# Side-chain replacements in a minibinder for prefoldin subunit 6

The starting design is a 67-residue minibinder with two helices and two strands, modelled against probable prefoldin subunit 6 from Protostomia.

Starting binder: MSRRRKLTPEERRRFREEADEIARRVARRAAERNADISRDELAAAFGGLKPRVVVISDNFVIVRPPQ

Target: MGPELLQKKLEEEVEYYKKSQKDLSKTTNLRSQLDGQLNENKVVKEELDLINEENVVYKLIGPALIRQDLEEARQNVNKRVDYIQQEIKRHDNTMEKLEKDSESKRDSIGKLQQQMQQLMMKQMGK

In silico complex, binder last:
């Protein structure tokens, strides 16, 4: 492999590594936001499970409060909890893949850097 | 644990009517301001239904009668 091809491959691997690290950071932040949303919805779920028809439930939409049927409110919160849990699992799977990709790219970059250094020393007459 | 009081059907209807009236008033004021209803506004508005718990999360508001 010639020096120009080796340098190009190194640059490609570094770019993939940087992208993976950026995506990992973004996914970690999104997962953290989802975890907060999950905890909030679990609190609502616990409250809805403890109440009965004596309580009044509203859905807040901007400036509007719309009275909700208790069973419908329970179903909506349960669906939202399930959705958030699925999203967290999806992000956790993505984070695992990105961590493995980052480790693989780090190893590849190290090998390419060593090969490039050895080639450059030969070109300089050492 | 605190004592539980079970509302009669008439008491439940009155409580719902009181809560609905408060909800309409808060919503009307927010609409006049062209603004969303804040959690502080909900707590202040429903706090007069002593003793009550207002739970606000992810677009749900729960108004509970006294336990």
């Amino acid at each position: 492999m010639g020096p120009e091809l080796l340098q190009k491959k190194l640059e490609e691997e570094v770019e993939y590594y940087k992208k993976s690290q950026k995506d990992l950071s973004k996914t970690t932040n999104l997962r953290s936001q989802l975890d907060g949303q999950l905890n909030e919805n679990k609190v609502v779920k616990e409250e809805l499970d403890l109440i009965n028809e004596e309580n009044v439930v509203y859905k807040l939409i901007g400036p509007a409060l719309i009275r909700q049927d208790l069973e419908e409110a329970r179903q909506n919160v349960n669906k939202r909890v399930d959705y958030i849990q699925q999203e967290i699992k999806r992000h956790d799977n993505t984070m695992e893949k990105l961590e493995k990709d980052s480790e693989s790219k780090r190893d590849s970059i190290g090998k390419l850097q060593q090969q490039m250094q050895q080639l450059m020393m030969k070109q300089m007459g050492k | 644990m605190s004592r539980r009081r079970k509302l009669t059907p008439e008491e439940r209807r009155r409580f719902r009517e009181e809560a609905d009236e408060i909800a309409r008033r808060v919503a009307r004021r927010a609409a006049e301001r062209n603004a969303d209803i804040s959690r502080d506004e909900l707590a202040a508005a429903f706090g007069g239904l002593k003793p009550r718990v207002v739970v606000i999360s992810d677009n749900f508001v729960i108004v509970r009668p006294p336990q």

All structures and outcomes here come from computation, and none reflects a measured affinity.

The binder's second strand and the loop before it pair with a target strand, as binder Asn59, Val61 and Val63 form backbone hydrogen bonds with target Leu60, Tyr58 and Val56. The binder's first helix lies across target Val56, Tyr58 and Leu65, with binder Asp20 forming a salt bridge to target Arg67. Binder Phe60 and Ile62 reach the target's helices.

Every replacement is in the binder, and each mutant is built on and compared with the best design so far.

## Arginine 16 to glutamine, aspartate 58 to glycine

Arg16, in the first helix, rests on target Val56 near the like charge of target Arg67. Loop residue Asp58 has no lasting contact.

The calculation favors this mutant, which becomes the best design so far. Gln16 stays on target Val56 and hydrogen-bonds to the backbone of target Glu53, while Gly58 grazes target Val44. Relief of charge repulsion is a likely benefit, though the glycine may also ease the turn between the strands.

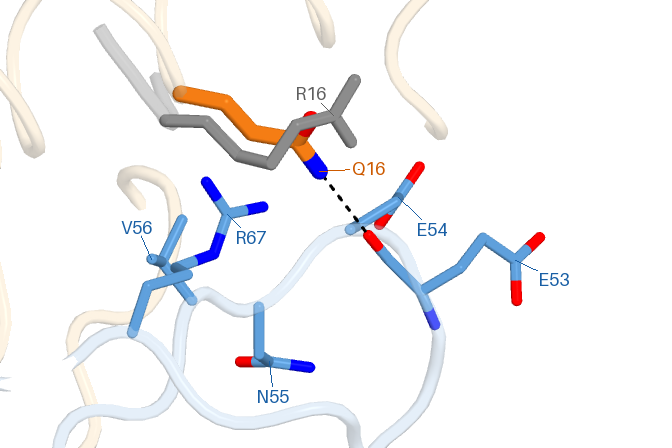
Arginine 16 to glutamine, with the old side chain gray, the new one orange, and target residues including Glu53, Val56 and Arg67 blue. These views use one predicted model apiece and draw its polar contacts as dashes; a bond that most other predictions lack is treated as absent in the text.

## Phenylalanine 15 to leucine, alanine 19 to tyrosine

In the first helix, Phe15 covers target Val56 and the Ala19 backbone hydrogen-bonds to target Tyr58.

The pair is computed to be unfavorable and is dropped. Tyr19 keeps the hydrogen bond and reaches target Val56, but Leu15 loses steady contact. The tyrosine may be a poor substitute for the cover that the phenylalanine gave.

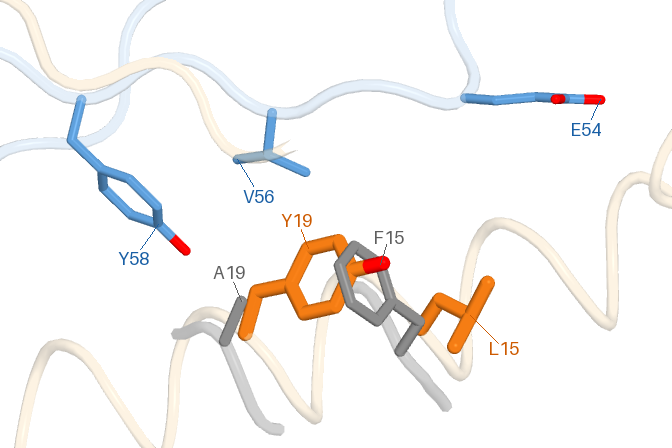
Alanine 19 to tyrosine and phenylalanine 15 to leucine, beside target Glu54, Val56 and Tyr58.

## Arginine 12 to asparagine, phenylalanine 15 to tyrosine

Arg12 lies along target Glu53 and Glu54, one helical turn from where Phe15 meets target Val56.

These replacements are predicted to diminish binding and are not kept. Asn12 reaches only target Glu54, Tyr15 leaves target Val56 and merely brushes that glutamate, and binder Leu7 loses its hold there. A shorter side chain and a more polar ring may together loosen this end of the helix.

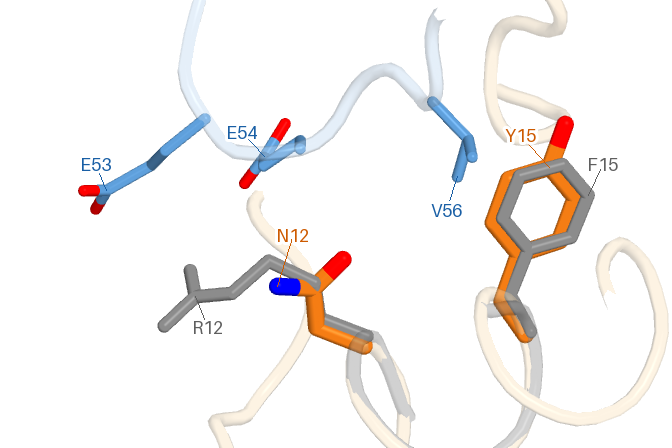
Arginine 12 to asparagine and phenylalanine 15 to tyrosine, with target Glu53, Glu54 and Val56.

## Alanine 23 to tyrosine, valine 63 to phenylalanine

Helix residue Ala23 sits against target Tyr58 and Leu65. Strand residue Val63 pairs with target Val56 and also touches target Tyr58.

The mutant is strongly disfavored by the calculation and is discarded. It cannot be placed reliably on the target, so its contacts are unknown. Large rings probably overcrowd the space around target Tyr58.

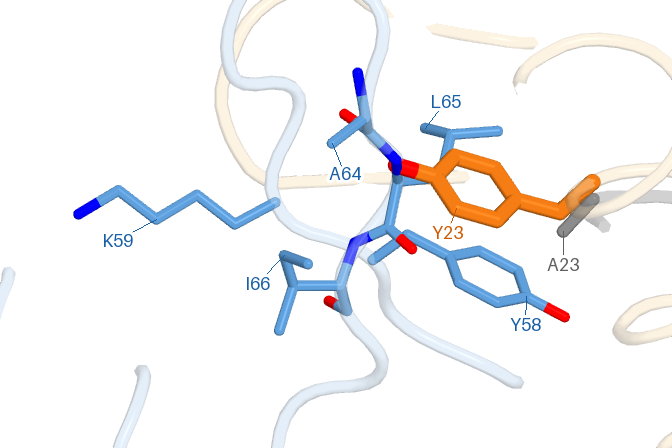
Alanine 23 to tyrosine, laid onto the earlier design's pose near target Tyr58, Ala64 and Leu65.

## Lysine 6 to glutamate, alanine 19 to valine

Loop residue Lys6 skims target Glu54, and Ala19 meets target Tyr58 through its backbone.

The changes are predicted to be tolerated, with no real gain, and are not adopted. Val19 contacts target Val56 and Tyr58, binder Val63 loses that tyrosine, and Glu6 brings a like charge near target Glu54. Added nonpolar contact may offset these costs, or each effect may simply be small.

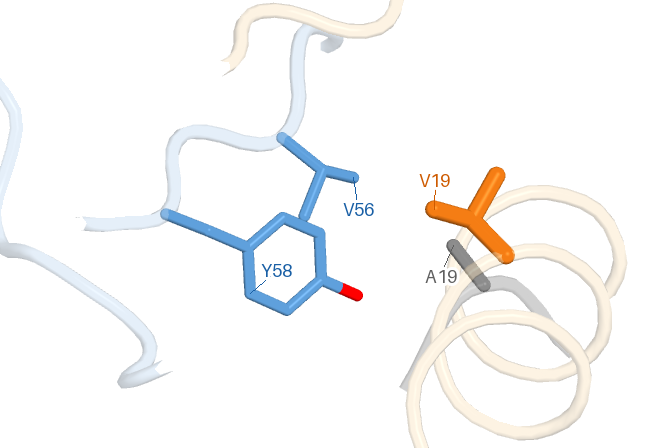
Alanine 19 to valine, with target Val56 and Tyr58.

## Valine 26 to isoleucine, aspartate 36 to threonine

Val26, in the first helix, makes no consistent contact, while loop residue Asp36 leans on target Gly62.

The calculation is essentially indifferent, so the best design so far stands. Ile26 just reaches target Leu65, and Thr36 still meets target Gly62. Binder Phe46 gains target Leu65 as binder Ile37 loses its backbone bond to target Gly62. Both replaced positions appear peripheral.

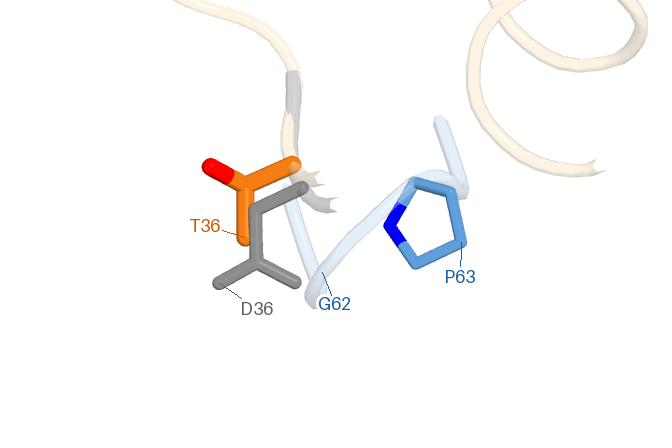
Aspartate 36 to threonine, beside target Gly62 and Pro63.

## Alanine 27 to serine, proline 65 to phenylalanine

Helix residue Ala27 lightly touches target Pro63, Ala64 and Leu65. Pro65, just beyond the second strand, rests on target Glu54 and Asn55.

This combination is predicted to be damaging and is set aside. Ser27 hydrogen-bonds to the backbone of target Pro63 and Leu65, while Phe65 trades the proline's contacts for a backbone bond to target Asn55. Losing the proline's fit and rigidity may outweigh the new bonds.

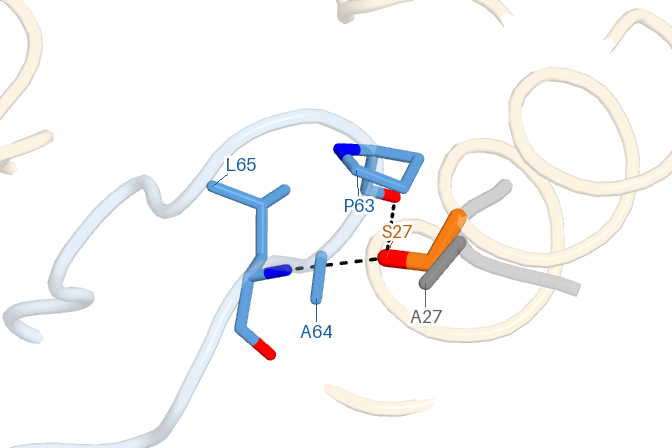
Alanine 27 to serine, with target Pro63, Ala64 and Leu65.

## Alanine 23 to tyrosine, aspartate 36 to phenylalanine, valine 61 to tryptophan

Ala23 touches target Tyr58 and Leu65, and Asp36 touches target Gly62. Val61 pairs with the backbone of target Tyr58 and contacts target Leu65.

Computed to be highly unfavorable, the mutant is abandoned. No dependable arrangement of the complex emerges. Tyr23 again accompanies this result, suggesting that the position needs a small residue, although it is never tested alone and Trp61 could crowd the same patch.

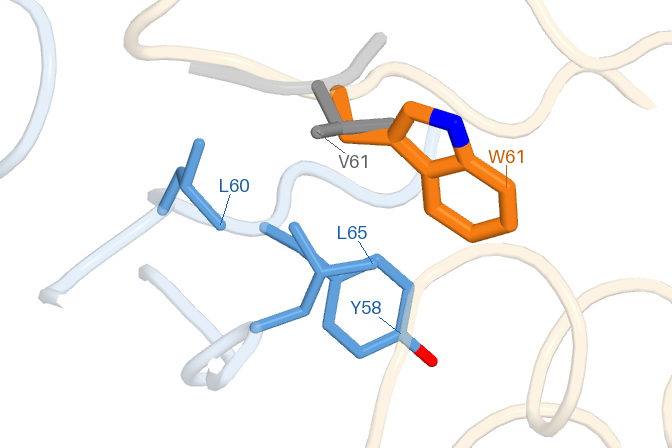
Valine 61 to tryptophan, near target Tyr58, Leu60 and Leu65.

## Leucine 42 to lysine, valine 55 to methionine

Leu42, in the second helix, lies against target Leu65. Val55, in the first strand, grazes target Glu47.

The pair is predicted to diminish binding sharply and is not retained. The binder's placement becomes uncertain. Burying a lysine charge against a leucine is a plausible cause, but the methionine cannot be cleared.

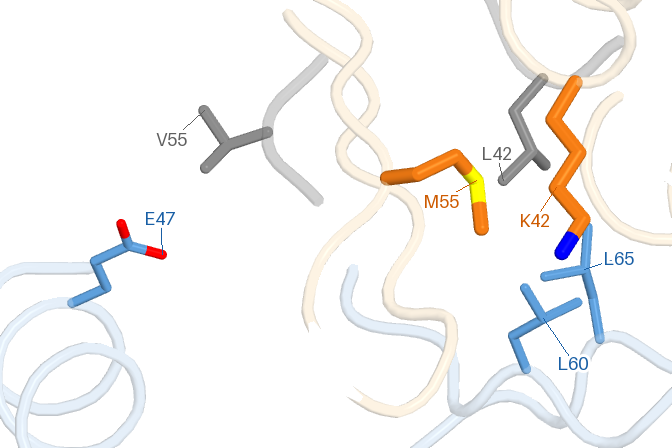
Leucine 42 to lysine and valine 55 to methionine, laid onto the earlier design's pose with target Glu47, Leu60 and Leu65.

## Alanine 27 to threonine, phenylalanine 60 to tryptophan, arginine 64 to lysine

Ala27 skims target Pro63, Ala64 and Leu65. On the second strand, Phe60 contacts target Ala73 and Val77, and Arg64 brushes target Asn55.

The trio is predicted to boost binding and is carried forward. Trp60 keeps the old ring's partners and adds target Val44, Val57, Lys59 and Gln68. Thr27 rests on target Ala64 and hydrogen-bonds to the backbone of target Leu65, while Lys64 forms a salt bridge with target Glu47. The larger ring probably fills the space between the target's helices and strand more fully, though any of the replacements may contribute.

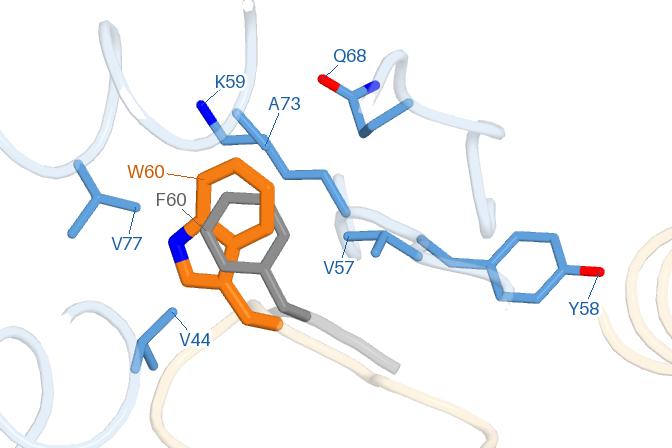
Phenylalanine 60 to tryptophan, among target Val44, Val57, Lys59, Gln68, Ala73 and Val77.

## Lysine 6 to histidine, phenylalanine 15 to valine

Lys6 makes glancing contact with target Asn52 and Glu54, and Phe15 sits on target Val56.

The calculation disfavors this mutant, and neither change stays. His6 has no stable partner and Val15 hardly reaches target Val56, although binder Arg12 gains a salt bridge to target Glu54. As with leucine and tyrosine at position 15, poorer cover of target Val56 is the likely cost.

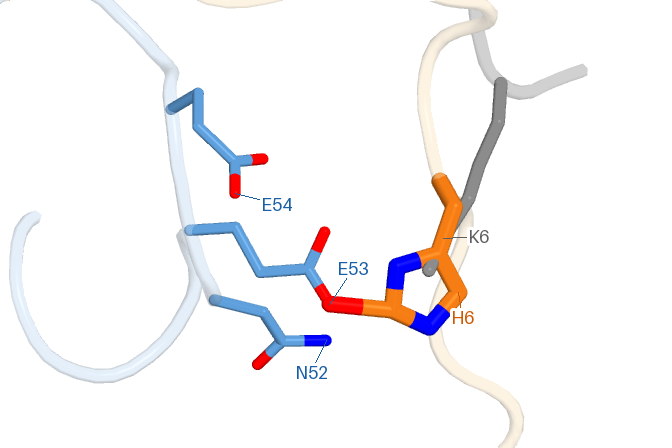
Lysine 6 to histidine, with target Asn52, Glu53 and Glu54.

## Glycine 58 to glutamine, asparagine 59 to glycine, proline 66 to threonine

In the turn between the strands, Gly58 grazes target Glu40, while Asn59 lies against target Leu60 and bonds to its backbone. Pro66, in the tail, has no regular contact.

The set is computed to be unfavorable and is left behind. Gln58 gains target Asn41 and a backbone bond to target Lys59, while Gly59 keeps only the backbone pairing. Binder Ile62 loses target Val57. The contacts give no clear explanation, though moving the glycine may strain the turn.

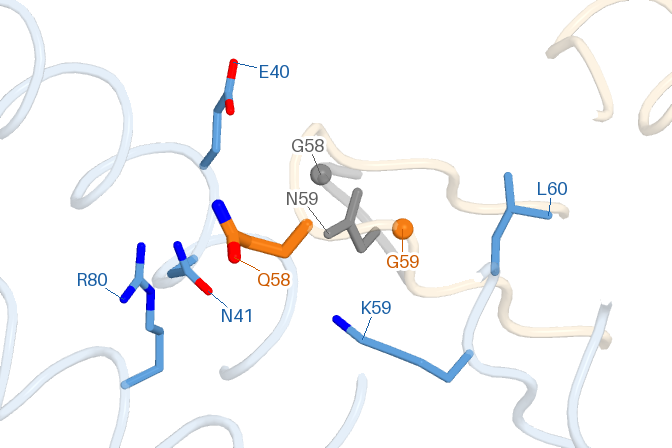
Asparagine 59 to glycine and glycine 58 to glutamine, near target Glu40, Asn41, Lys59 and Leu60.

## Glutamine 16 to aspartate, serine 57 to arginine, valine 61 to isoleucine

Gln16 touches target Val56 and bonds to the backbone of target Glu53. Ser57, on the first strand, bonds to the backbone of target Glu40. Val61 meets target Tyr58 and Leu65.

This mutant is predicted to be severely damaging and is dropped. Ile61 preserves the valine's contacts and Arg57 lies on target Val43, but Asp16 only skims target Val56 and Arg67. Binder Leu7 and Arg12 also lose contacts with the target's Glu53–Glu54 loop, suggesting that this acidic stretch repels the aspartate.

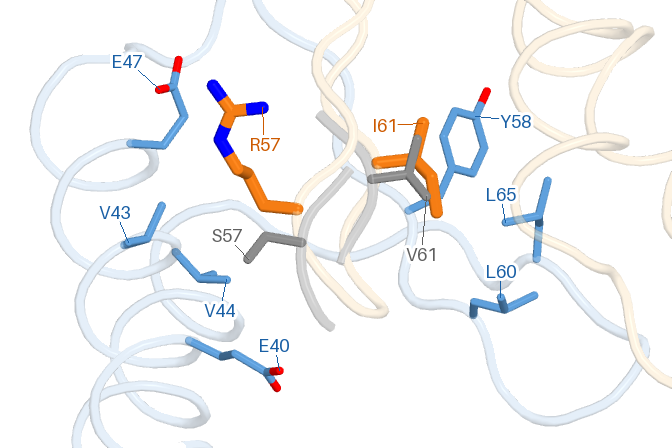
Valine 61 to isoleucine and serine 57 to arginine, with target Glu40, Val43, Tyr58 and Leu65.

## Proline 51 to asparagine, serine 57 to isoleucine

Loop residue Pro51 has no persistent partner, and Ser57 hydrogen-bonds to the backbone of target Glu40.

The pair is predicted to be advantageous, giving a new best design so far. Asn51 also stays off the target, whereas Ile57 settles against target Val43, Val44 and Glu47. A branched hydrocarbon probably suits these helical valines better than a hydroxyl does, though an indirect effect of Asn51 remains possible.

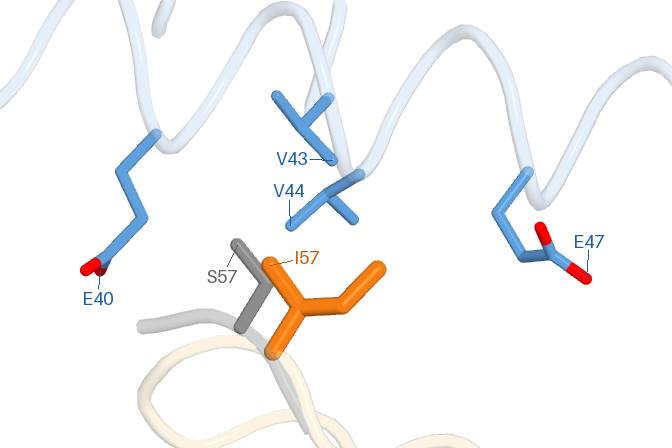
Serine 57 to isoleucine, beside target Glu40, Val43, Val44 and Glu47.

## Arginine 12 to glutamine, aspartate 36 to leucine

Arg12 runs along target Glu53 and Glu54, and Asp36 adjoins target Gly62.

The replacements are computed to be about neutral and are not taken up. Gln12 contacts target Glu54 and bonds to its backbone, while Leu36 stays on target Gly62. Binder Gln16 switches its hydrogen bond to target Arg67, and binder Leu7 loses its bond to target Glu54. These polar contacts seem able to compensate for one another.

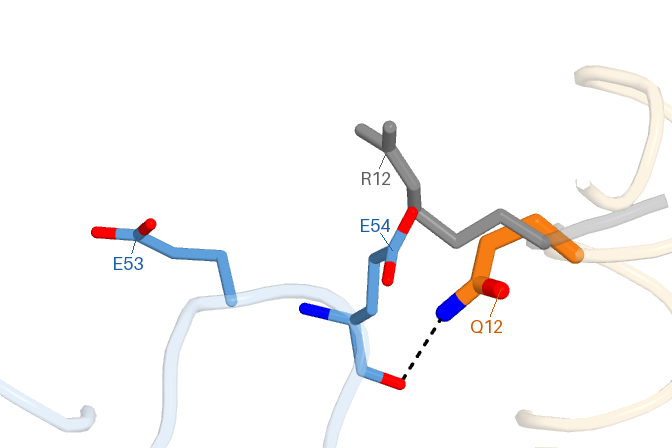
Arginine 12 to glutamine, with target Glu53 and Glu54.

## Valine 55 to histidine, isoleucine 62 to tyrosine

Val55 rests on target Glu47. On the neighboring strand, Ile62 fits against target Glu47, Ile51 and Val57.

The calculation strongly disfavors the mutant, which is discarded. His55 has only faint contact with target Glu47, while Tyr62 retains the isoleucine's partners and adds target Leu48. The contacts do not explain so large a loss, but bulky, partly polar rings may fit poorly here.

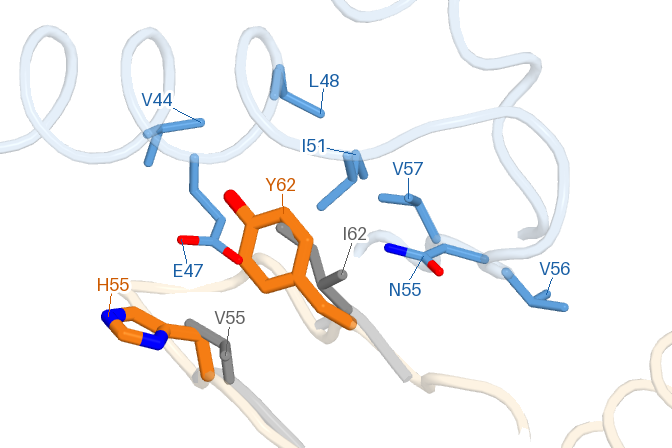
Isoleucine 62 to tyrosine and valine 55 to histidine, among target Glu47, Leu48, Ile51 and Val57.

## Asparagine 59 to isoleucine, tryptophan 60 to isoleucine

Asn59 pairs with target Leu60, and Trp60 spans target Val44, Val57, Lys59, Ala73 and Val77.

Binding is predicted to diminish, so both old residues stay. Ile59 keeps the backbone pairing and touches target Lys59, but Ile60 reaches only target Val44. Isoleucine is probably too short to fill the space the tryptophan occupied.

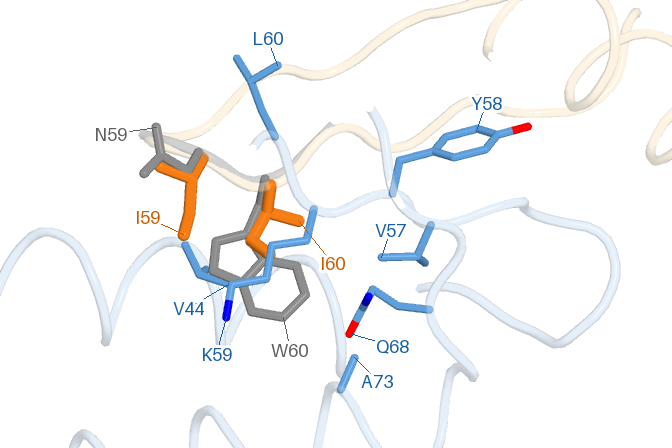
Tryptophan 60 to isoleucine and asparagine 59 to isoleucine, with target Val44, Val57, Lys59, Leu60 and Ala73.

## Leucine 7 to tyrosine, glutamine 16 to tryptophan

The backbone of loop residue Leu7 hydrogen-bonds to target Glu54. Gln16 bonds to the backbone of target Glu53 and touches target Val56.

The mutant is disfavored by the calculation and is not kept. Tyr7 only brushes target Glu54, and Trp16 lies across target Val56 and Arg67. The hydrogen bonds to the acidic loop vanish without substitutes, which may account for the decline.

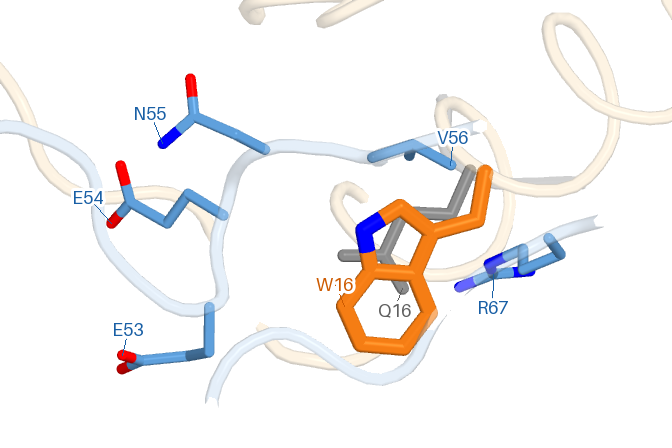
Glutamine 16 to tryptophan, near target Glu53, Glu54, Val56 and Arg67.

## The final design

The overall best is the mutant that introduces Asn51 and Ile57, and it also carries Gln16, Thr27, Gly58, Trp60 and Lys64. The calculation strongly favors it over the starting design and predicts its interface with confidence.

Final binder: MSRRRKLTPEERRRFQEEADEIARRVTRRAAERNADISRDELAAAFGGLKNRVVVIIGNWVIVKPPQ

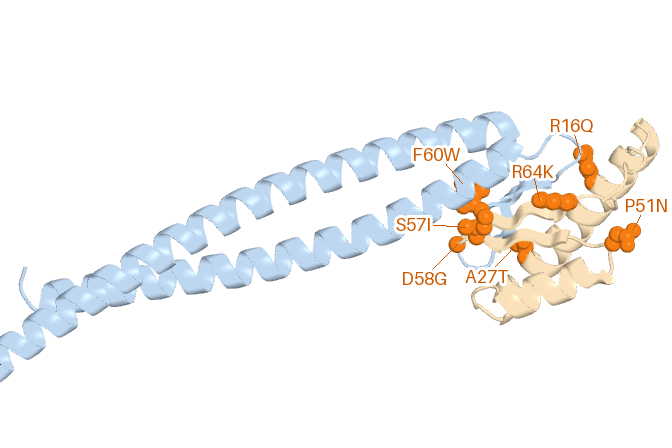
The whole final complex, with the target pale blue, the binder pale orange, and side chains that differ from the start as orange spheres.

## What this target wants from a binder

The predictions favor backbone pairing of binder positions 59, 61 and 63 with the target strand, flanked by closely fitted nonpolar side chains. Because every mutant combines replacements, preferences at single positions are inferences.

Toward the target's helices, the favored pattern is a large aromatic at binder position 60, branched aliphatic residues at 55, 57 and 62, and a positive charge at 64 near target Glu47. Over target Val56, Tyr58 and Leu65, it is phenylalanine at binder position 15, a small residue at 23 and a hydrophobic one at 42. At the edges, the best-rated binder has neutral, polar Gln16 and Thr27 bonding to the target backbone, Gly58 in the turn and Pro65 after the strand. Binder position 36 accepts aspartate, threonine or leucine.

The predictions argue against adding large rings at binder positions 23, 61, 62 and 63, shrinking Phe15 or Trp60, placing a charge at 16 or 42, and giving up hydrogen bonds to the target's acidic loop without forming others.